Scientist: An arginine sits on a helix beside a serine-rich loop in our target, the helix-turn-helix domain of the Escherichia coli regulator MurR.

The target reads: MLYLTKISNAGSEFTENEQKIADFLQANVSELQSVSSRQMAKQLGISQSSIVKFAQKLGAQGFTELRMALIGEYSAS

The starting minibinder reads: HFSEEEEAEMRFIINLVRLFFEDVREEREAQGEEGEEIEERDIERVIRLLRRYLGFSESDIRRAIRIVMAEMQ

This is the structural model for those sequences.
């Protein structure tokens, strides 16, 4: 299952903070290879736990799995 | 002796391992688990994720892990 597709399909069901995360991930694939989860949380004005919960909502164990999956999906495209 | 492509791939794997370990440490700090070192279960997890989602060989991933852990010394 492609996580980018899950993000796109679930957009109407995201909270305000979840939408911030979704927008960042869709727009900034190149930063996924360099930005830490702490830096991402700071840039978005949200907690690191919110990022972990977002990944889990999509079916990942946590953000590290979501990050690696997204990098792989982008590289394959 | 490696090709240009093999060197770039190894640097990419090293970068992803470094980022993974940073993520793990930050998650543990957020949960109040200060001073935790990278554990064998973390090594197994990063190998599994990079194999599954990026298709790298386990041997290349383990080489990258050794390099990153040496940097942390």
């Amino acid at each position: 299952m492609l996580y980018l597709t899950k993000i796109s399909n679930a957009g109407s069901e995201f909270t305000e903070n979840e939408q911030k995360i979704a927008d960042f991930l869709q727009a900034n694939v190149s930063e996924l290879q360099s930005v830490s989860s702490r830096q991402m949380a700071k840039q978005l004005g949200i907690s690191q736990s919110s990022i972990v919960k977002f990944a889990q909502k999509l079916g990942a164990q946590g953000f590290t799995e979501l990050r690696m999956a997204l990098i792989g999906e982008y590289s394959a495209s | 002796h490696f090709s240009e492509e093999e060197e770039a791939e190894m640097r990419f794997i090293i970068n992803l391992v470094r980022l993974f370990f940073e993520d793990v440490r930050e998650e543990r700090e957020a949960q109040g688990e200060e001073g935790e070192e990278i554990e064998e279960r973390d090594i197994e997890r990063v190998i599994r994720l990079l194999r599954r989602y990026l298709g790298f060989s386990e041997s290349d991933i383990r080489r990258a892990i050794r390099i990153v852990m040496a940097e942390m010394q």

Colleague: That is target Arg67. Every structure and change in binding we discuss is computed, not measured.

Scientist: The first step mutates the binder with Asp23Glu/Glu26Phe/Ala30Gln. Asp23 contacts target Ser37 and Arg67, Glu26 contacts target Ser36, Ser37 and Arg38, and Ala30 has no steady partner. True or false: this favors binding.

Colleague: True, by prediction, and it becomes the baseline. Glu23 keeps the salt bridge to target Arg67 and adds a hydrogen bond to Thr64, plausibly through longer reach. Phe26 lies against target Gln48, Ser49 and Val52, and Gln30 hydrogen-bonds to that serine. No mutation earns individual credit.

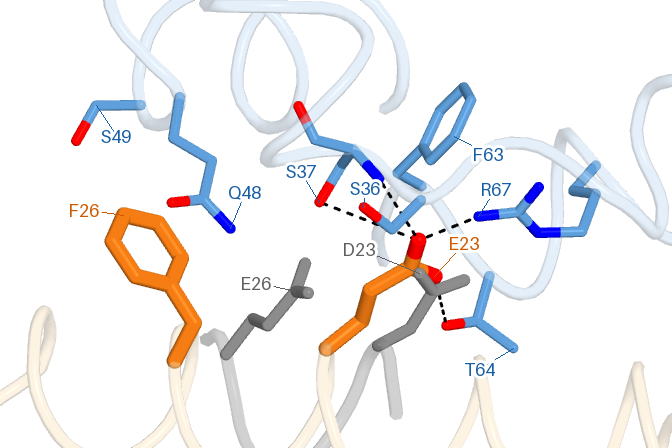
Asp23Glu/Glu26Phe, with old side chains gray, new ones orange, and target residues including Ser37, Gln48 and Arg67 blue. Throughout, dashed lines are the polar contacts of just the one model drawn; a bond that most other predictions lack is treated as absent in the text.

Scientist: His replaces Phe20, which rests on target Thr64. Does Phe20His bind more tightly or more loosely?

Colleague: Slightly more tightly in the model, so it is kept. Histidine preserves the packing and hydrogen-bonds to the threonine, whose hydroxyl probably suits a polar ring.

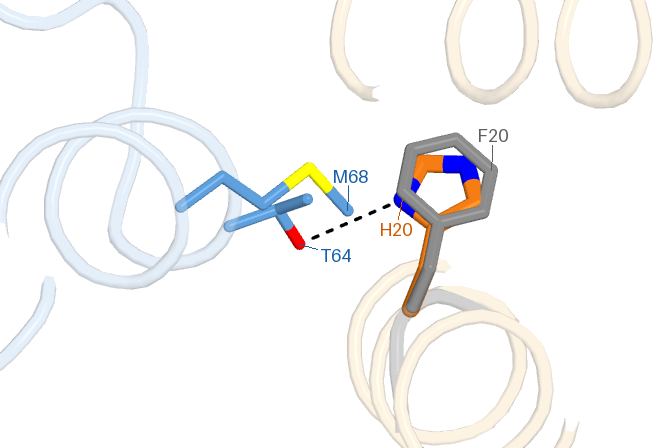
Phe20His beside target Thr64 and Met68.

Scientist: Glu23 contacts target Phe63, Thr64 and Arg67. Judge Glu23Val: does binding drop?

Colleague: Yes, predicted binding drops. Valine only grazes target Ser37 and Thr64, and is probably too short and nonpolar for them.

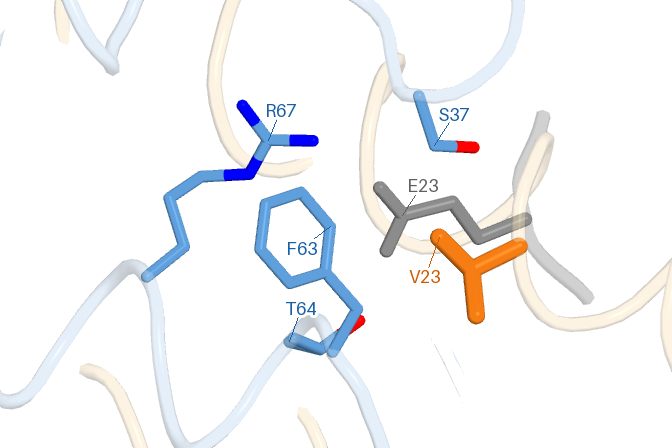
Glu23Val beside target Ser37, Thr64 and Arg67.

Scientist: Leu19 nestles against target Gln33, Val35, Ser36 and Arg67, and Phe26 against target Gln48. Does Leu19Glu/Phe26Gln hurt or help?

Colleague: It hurts predicted binding greatly. Gln26 hydrogen-bonds to target Gln48. Glu19 takes the salt bridge to target Arg67 from binder Glu23 and loses part of the loop packing, which may contribute.

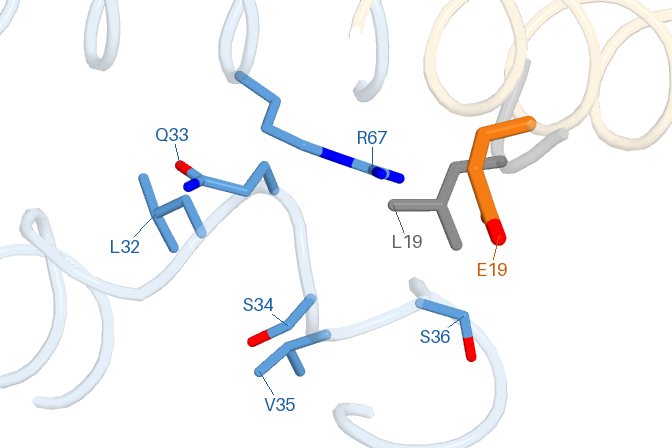
Leu19Glu beside target Gln33, Val35 and Arg67.

Scientist: Leu50 touches target Met68. True or false: Leu50Gln favors binding.

Colleague: False; predicted binding is about unchanged, and leucine stays. Glutamine still meets the methionine, suggesting that this contact tolerates polarity.

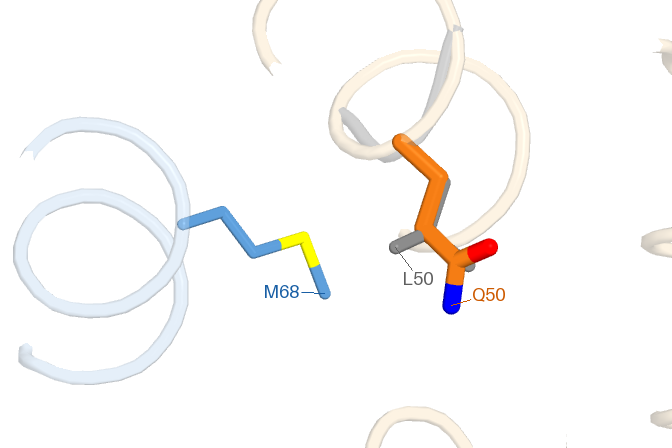
Leu50Gln beside target Met68.

Scientist: At that same contact, does Leu50Met bind more tightly or more loosely?

Colleague: Neither; it is expected to bind about as well, and is not kept. It also lies against target Met68, apparently doing leucine's job.

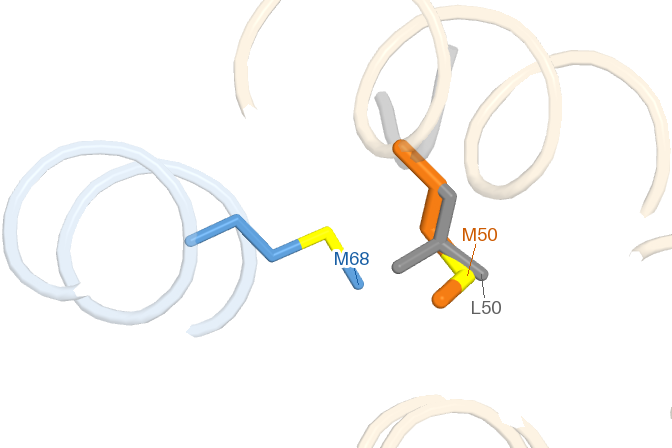
Leu50Met beside target Met68.

Scientist: Phe26Asn removes the ring resting on target Gln48. Does binding drop?

Colleague: No, it holds steady in the prediction, and the baseline stands. Asn26 only brushes target Arg38 and Gln48, but binder Gln30 gains a hydrogen bond to the latter, perhaps compensating.

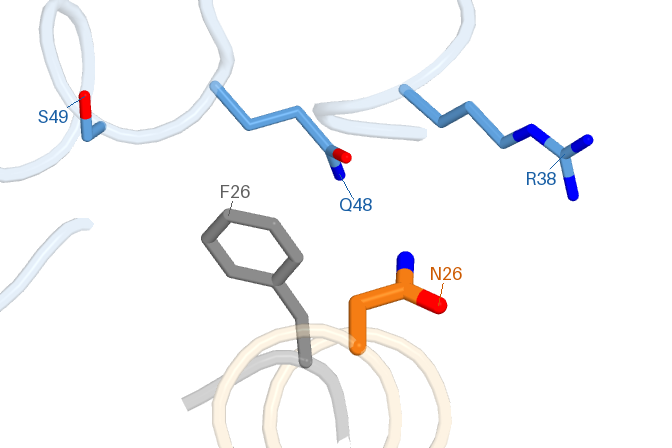
Phe26Asn beside target Arg38, Gln48 and Ser49.

Scientist: Met10 has no steady partner, Leu19 meets the target's loop and Arg67, and Arg45 skims target Gln61 and Gly62. Does Met10Gln/Leu19Gly/Arg45Tyr hurt or help?

Colleague: It hurts badly in the model. Gln10 makes no lasting contact, Tyr45 packs and hydrogen-bonds with target Gln61, and Gly19 loses the loop. Lost packing is a plausible cause, though this step cannot separate the mutations.

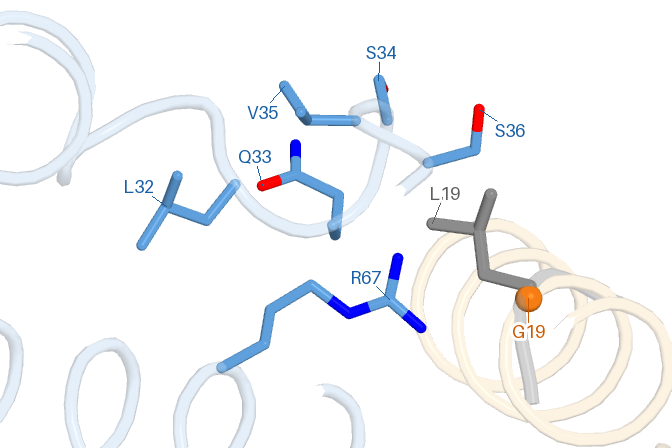
Leu19Gly beside target Gln33, Val35 and Arg67.

Scientist: Phe12 touches target Gln33 and Ile71, while Glu23 contacts target Phe63, Thr64 and Arg67. True or false: Phe12Ser/Glu23Gln favors binding.

Colleague: False; computed binding hardly moves, and neither is kept. Ser12 hydrogen-bonds to target Gln33, and Gln23 to target Ser37. Given valine's result, position 23 may need polar reach more than charge.

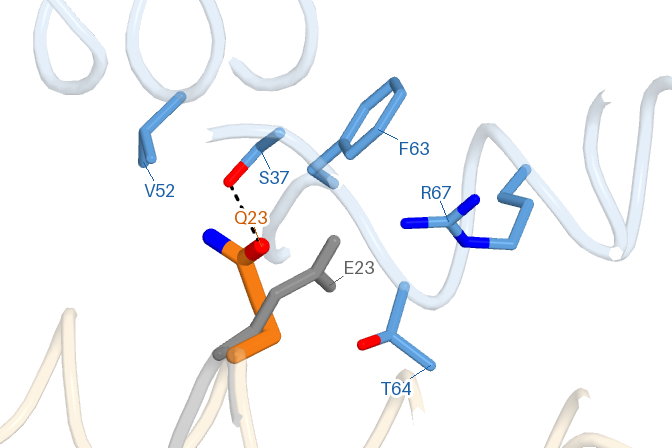
Glu23Gln beside target Ser37, Thr64 and Arg67.

Scientist: Leu19Gly alone removes the side chain against the target's loop and Arg67. Tighter or looser?

Colleague: Looser, by prediction. Glycine scarcely reaches target Thr64 and Arg67, and binder Glu23 loses its bonds to both. It probably leaves a gap and may weaken the binder's helix.

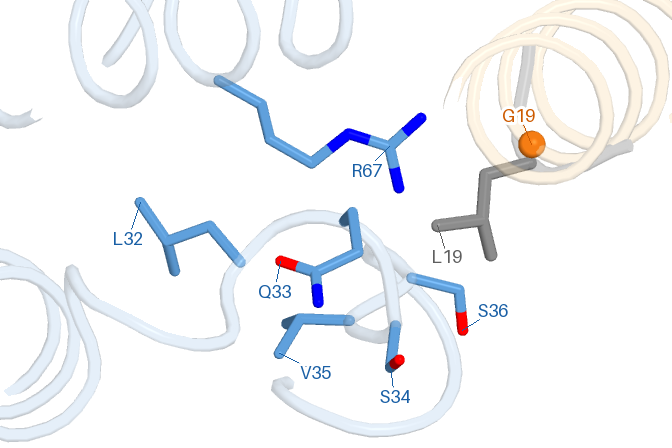
Leu19Gly beside target Gln33, Ser36 and Arg67.

Scientist: Asn15Ser/Leu19Glu changes that leucine and an asparagine grazing target Gln33. Does binding drop?

Colleague: Yes, predicted binding drops slightly. Ser15 has no steady partner, while Glu19 touches target Ser36 and again takes over the Arg67 salt bridge. Charge may partly replace packing, but the contacts don't explain why the earlier glutamate combination fares so much worse.

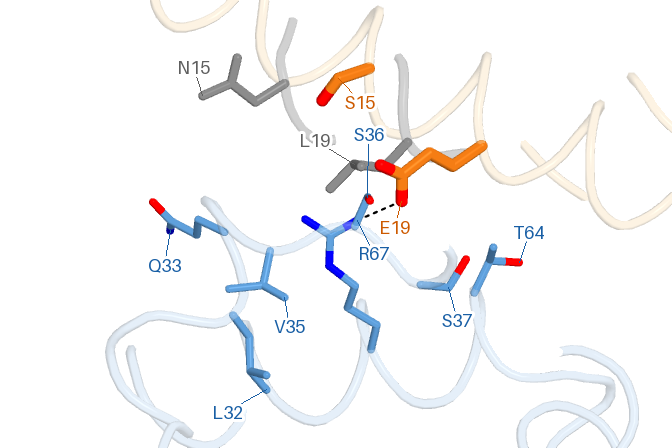
Asn15Ser/Leu19Glu beside target Gln33, Ser36 and Arg67.

Scientist: Ile14 has no steady target contact, and Arg45 skims target Gln61 and Gly62. Does Ile14Val/Arg45Tyr hurt or help?

Colleague: It helps predicted binding and becomes the baseline. Val14 stays off the interface, while Tyr45 packs and hydrogen-bonds with target Gln61. That may outweigh binder Glu23 losing its bonds to target Thr64 and Arg67. Still, tyrosine is not isolated here, and it fails to rescue the earlier Gly19 combination.

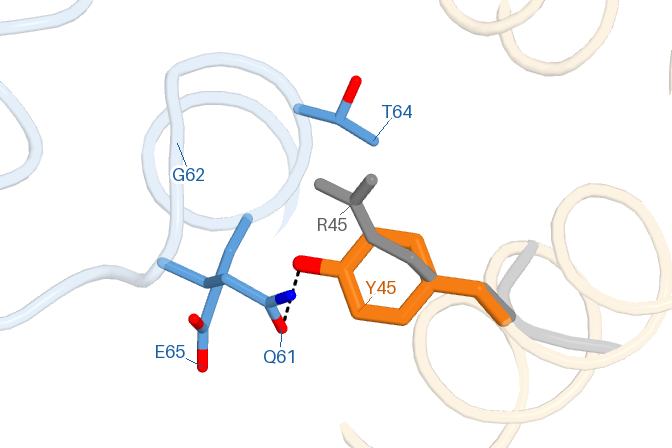
Arg45Tyr beside target Gln61 and Gly62.

Scientist: Asn15 brushes target Gln33, Glu22 brushes target Ser36 and Arg38, and Phe26 rests on target Gln48. True or false: Asn15Thr/Glu22Gln/Phe26His favors binding.

Colleague: False; modelled binding is much the same, so the baseline stands. Thr15 meets target Gln33, Gln22 has no steady partner, and His26 hydrogen-bonds to target Arg38 and Gln48. Binder Tyr45 loses its hydrogen bond, so gains and losses may cancel.

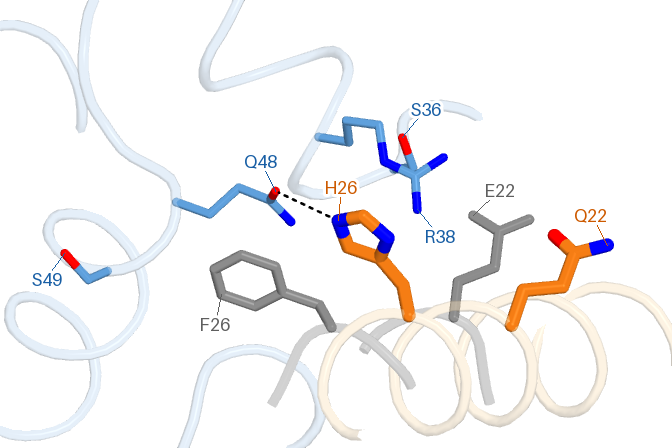
Glu22Gln/Phe26His beside target Ser36, Arg38 and Gln48.

Scientist: Leu19 still meets the target's loop and Arg67, and Glu27 hardly reaches target Val52. Is Leu19Gly/Glu27Met tighter or looser?

Colleague: Far looser in the prediction. Met27 settles against target Val52, but that apparently cannot offset the loop packing lost with Gly19.

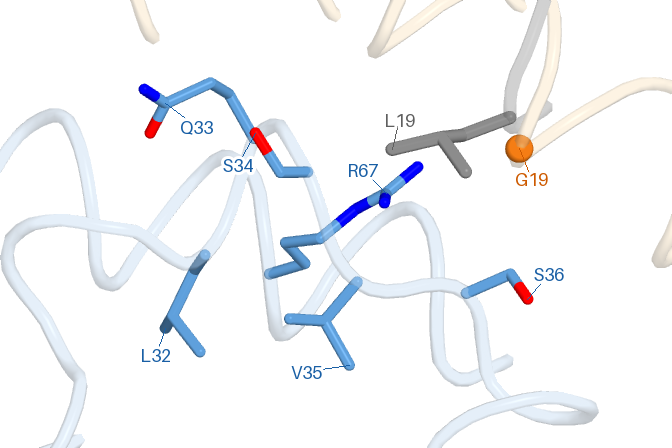
Leu19Gly beside target Val35, Ser36 and Arg67.

Scientist: Judge Leu19Gly alone at that same contact, on this baseline: does binding drop?

Colleague: Yes, predicted binding drops steeply. Glycine merely grazes target Arg67. This isolates the leucine, whose bulk probably seats the helix against the loop.

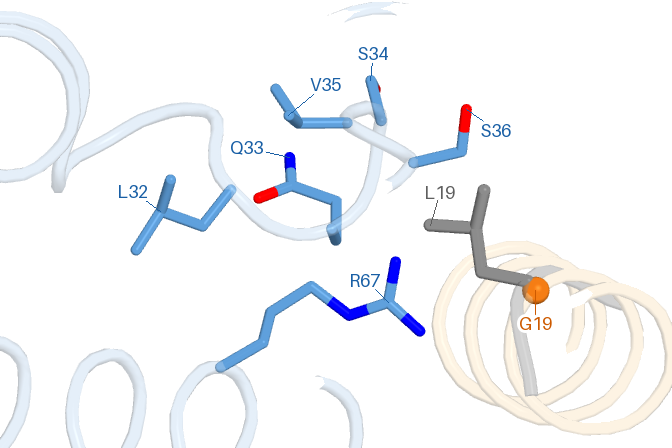
Leu19Gly beside target Gln33, Val35 and Arg67.

Scientist: Leu50 lies against target Met68. Does Leu50Trp hurt or help?

Colleague: It hurts greatly in the model. Tryptophan keeps that contact, but binder Leu49 loses target Thr64 and Met68, and binder Tyr53 loses its hydrogen bond to target Glu65. Since glutamine and methionine are tolerated, excess bulk is the likely problem.

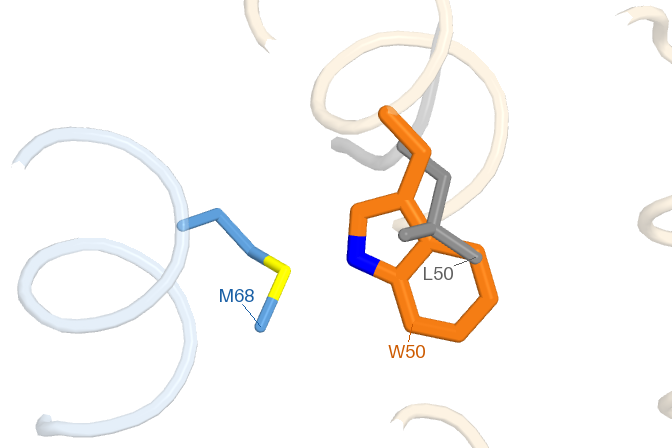
Leu50Trp beside target Met68.

Scientist: Which design is best overall?

Colleague: The one carrying Ile14Val/Phe20His/Asp23Glu/Glu26Phe/Ala30Gln/Arg45Tyr. It is predicted to bind far better than the start, with a confidently modelled interface.

It reads: HFSEEEEAEMRFIVNLVRLHFEEVRFEREQQGEEGEEIEERDIEYVIRLLRRYLGFSESDIRRAIRIVMAEMQ

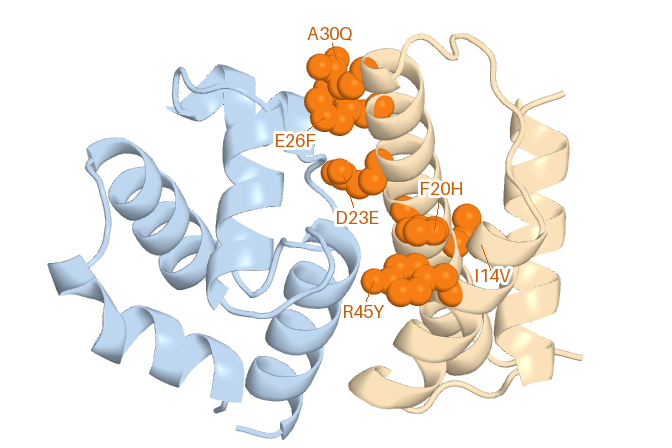
The final complex, with the target pale blue, the binder pale orange, and side chains that differ from the start as orange spheres.

Scientist: What does this target want from a binder?

Colleague: On the binder's first helix, the predictions favor Leu19 against the target's loop and Arg67, a long polar side chain at 23 near target Ser37, and, slightly, His20 against target Thor64. Binder position 26 seems more permissive.

On the second helix, they favor a medium-sized side chain at 50 against target Met68, and probably Tyr45 against target Gln61. Binder Leu49, Tyr53 and Leu54 cover the target helix from Thr64 to Ile71, though no step mutates them.

They disfavor glycine at binder position 19, valine at 23 and tryptophan at 50. Glutamate at 19 also looks unfavorable, although it appears only alongside other mutations.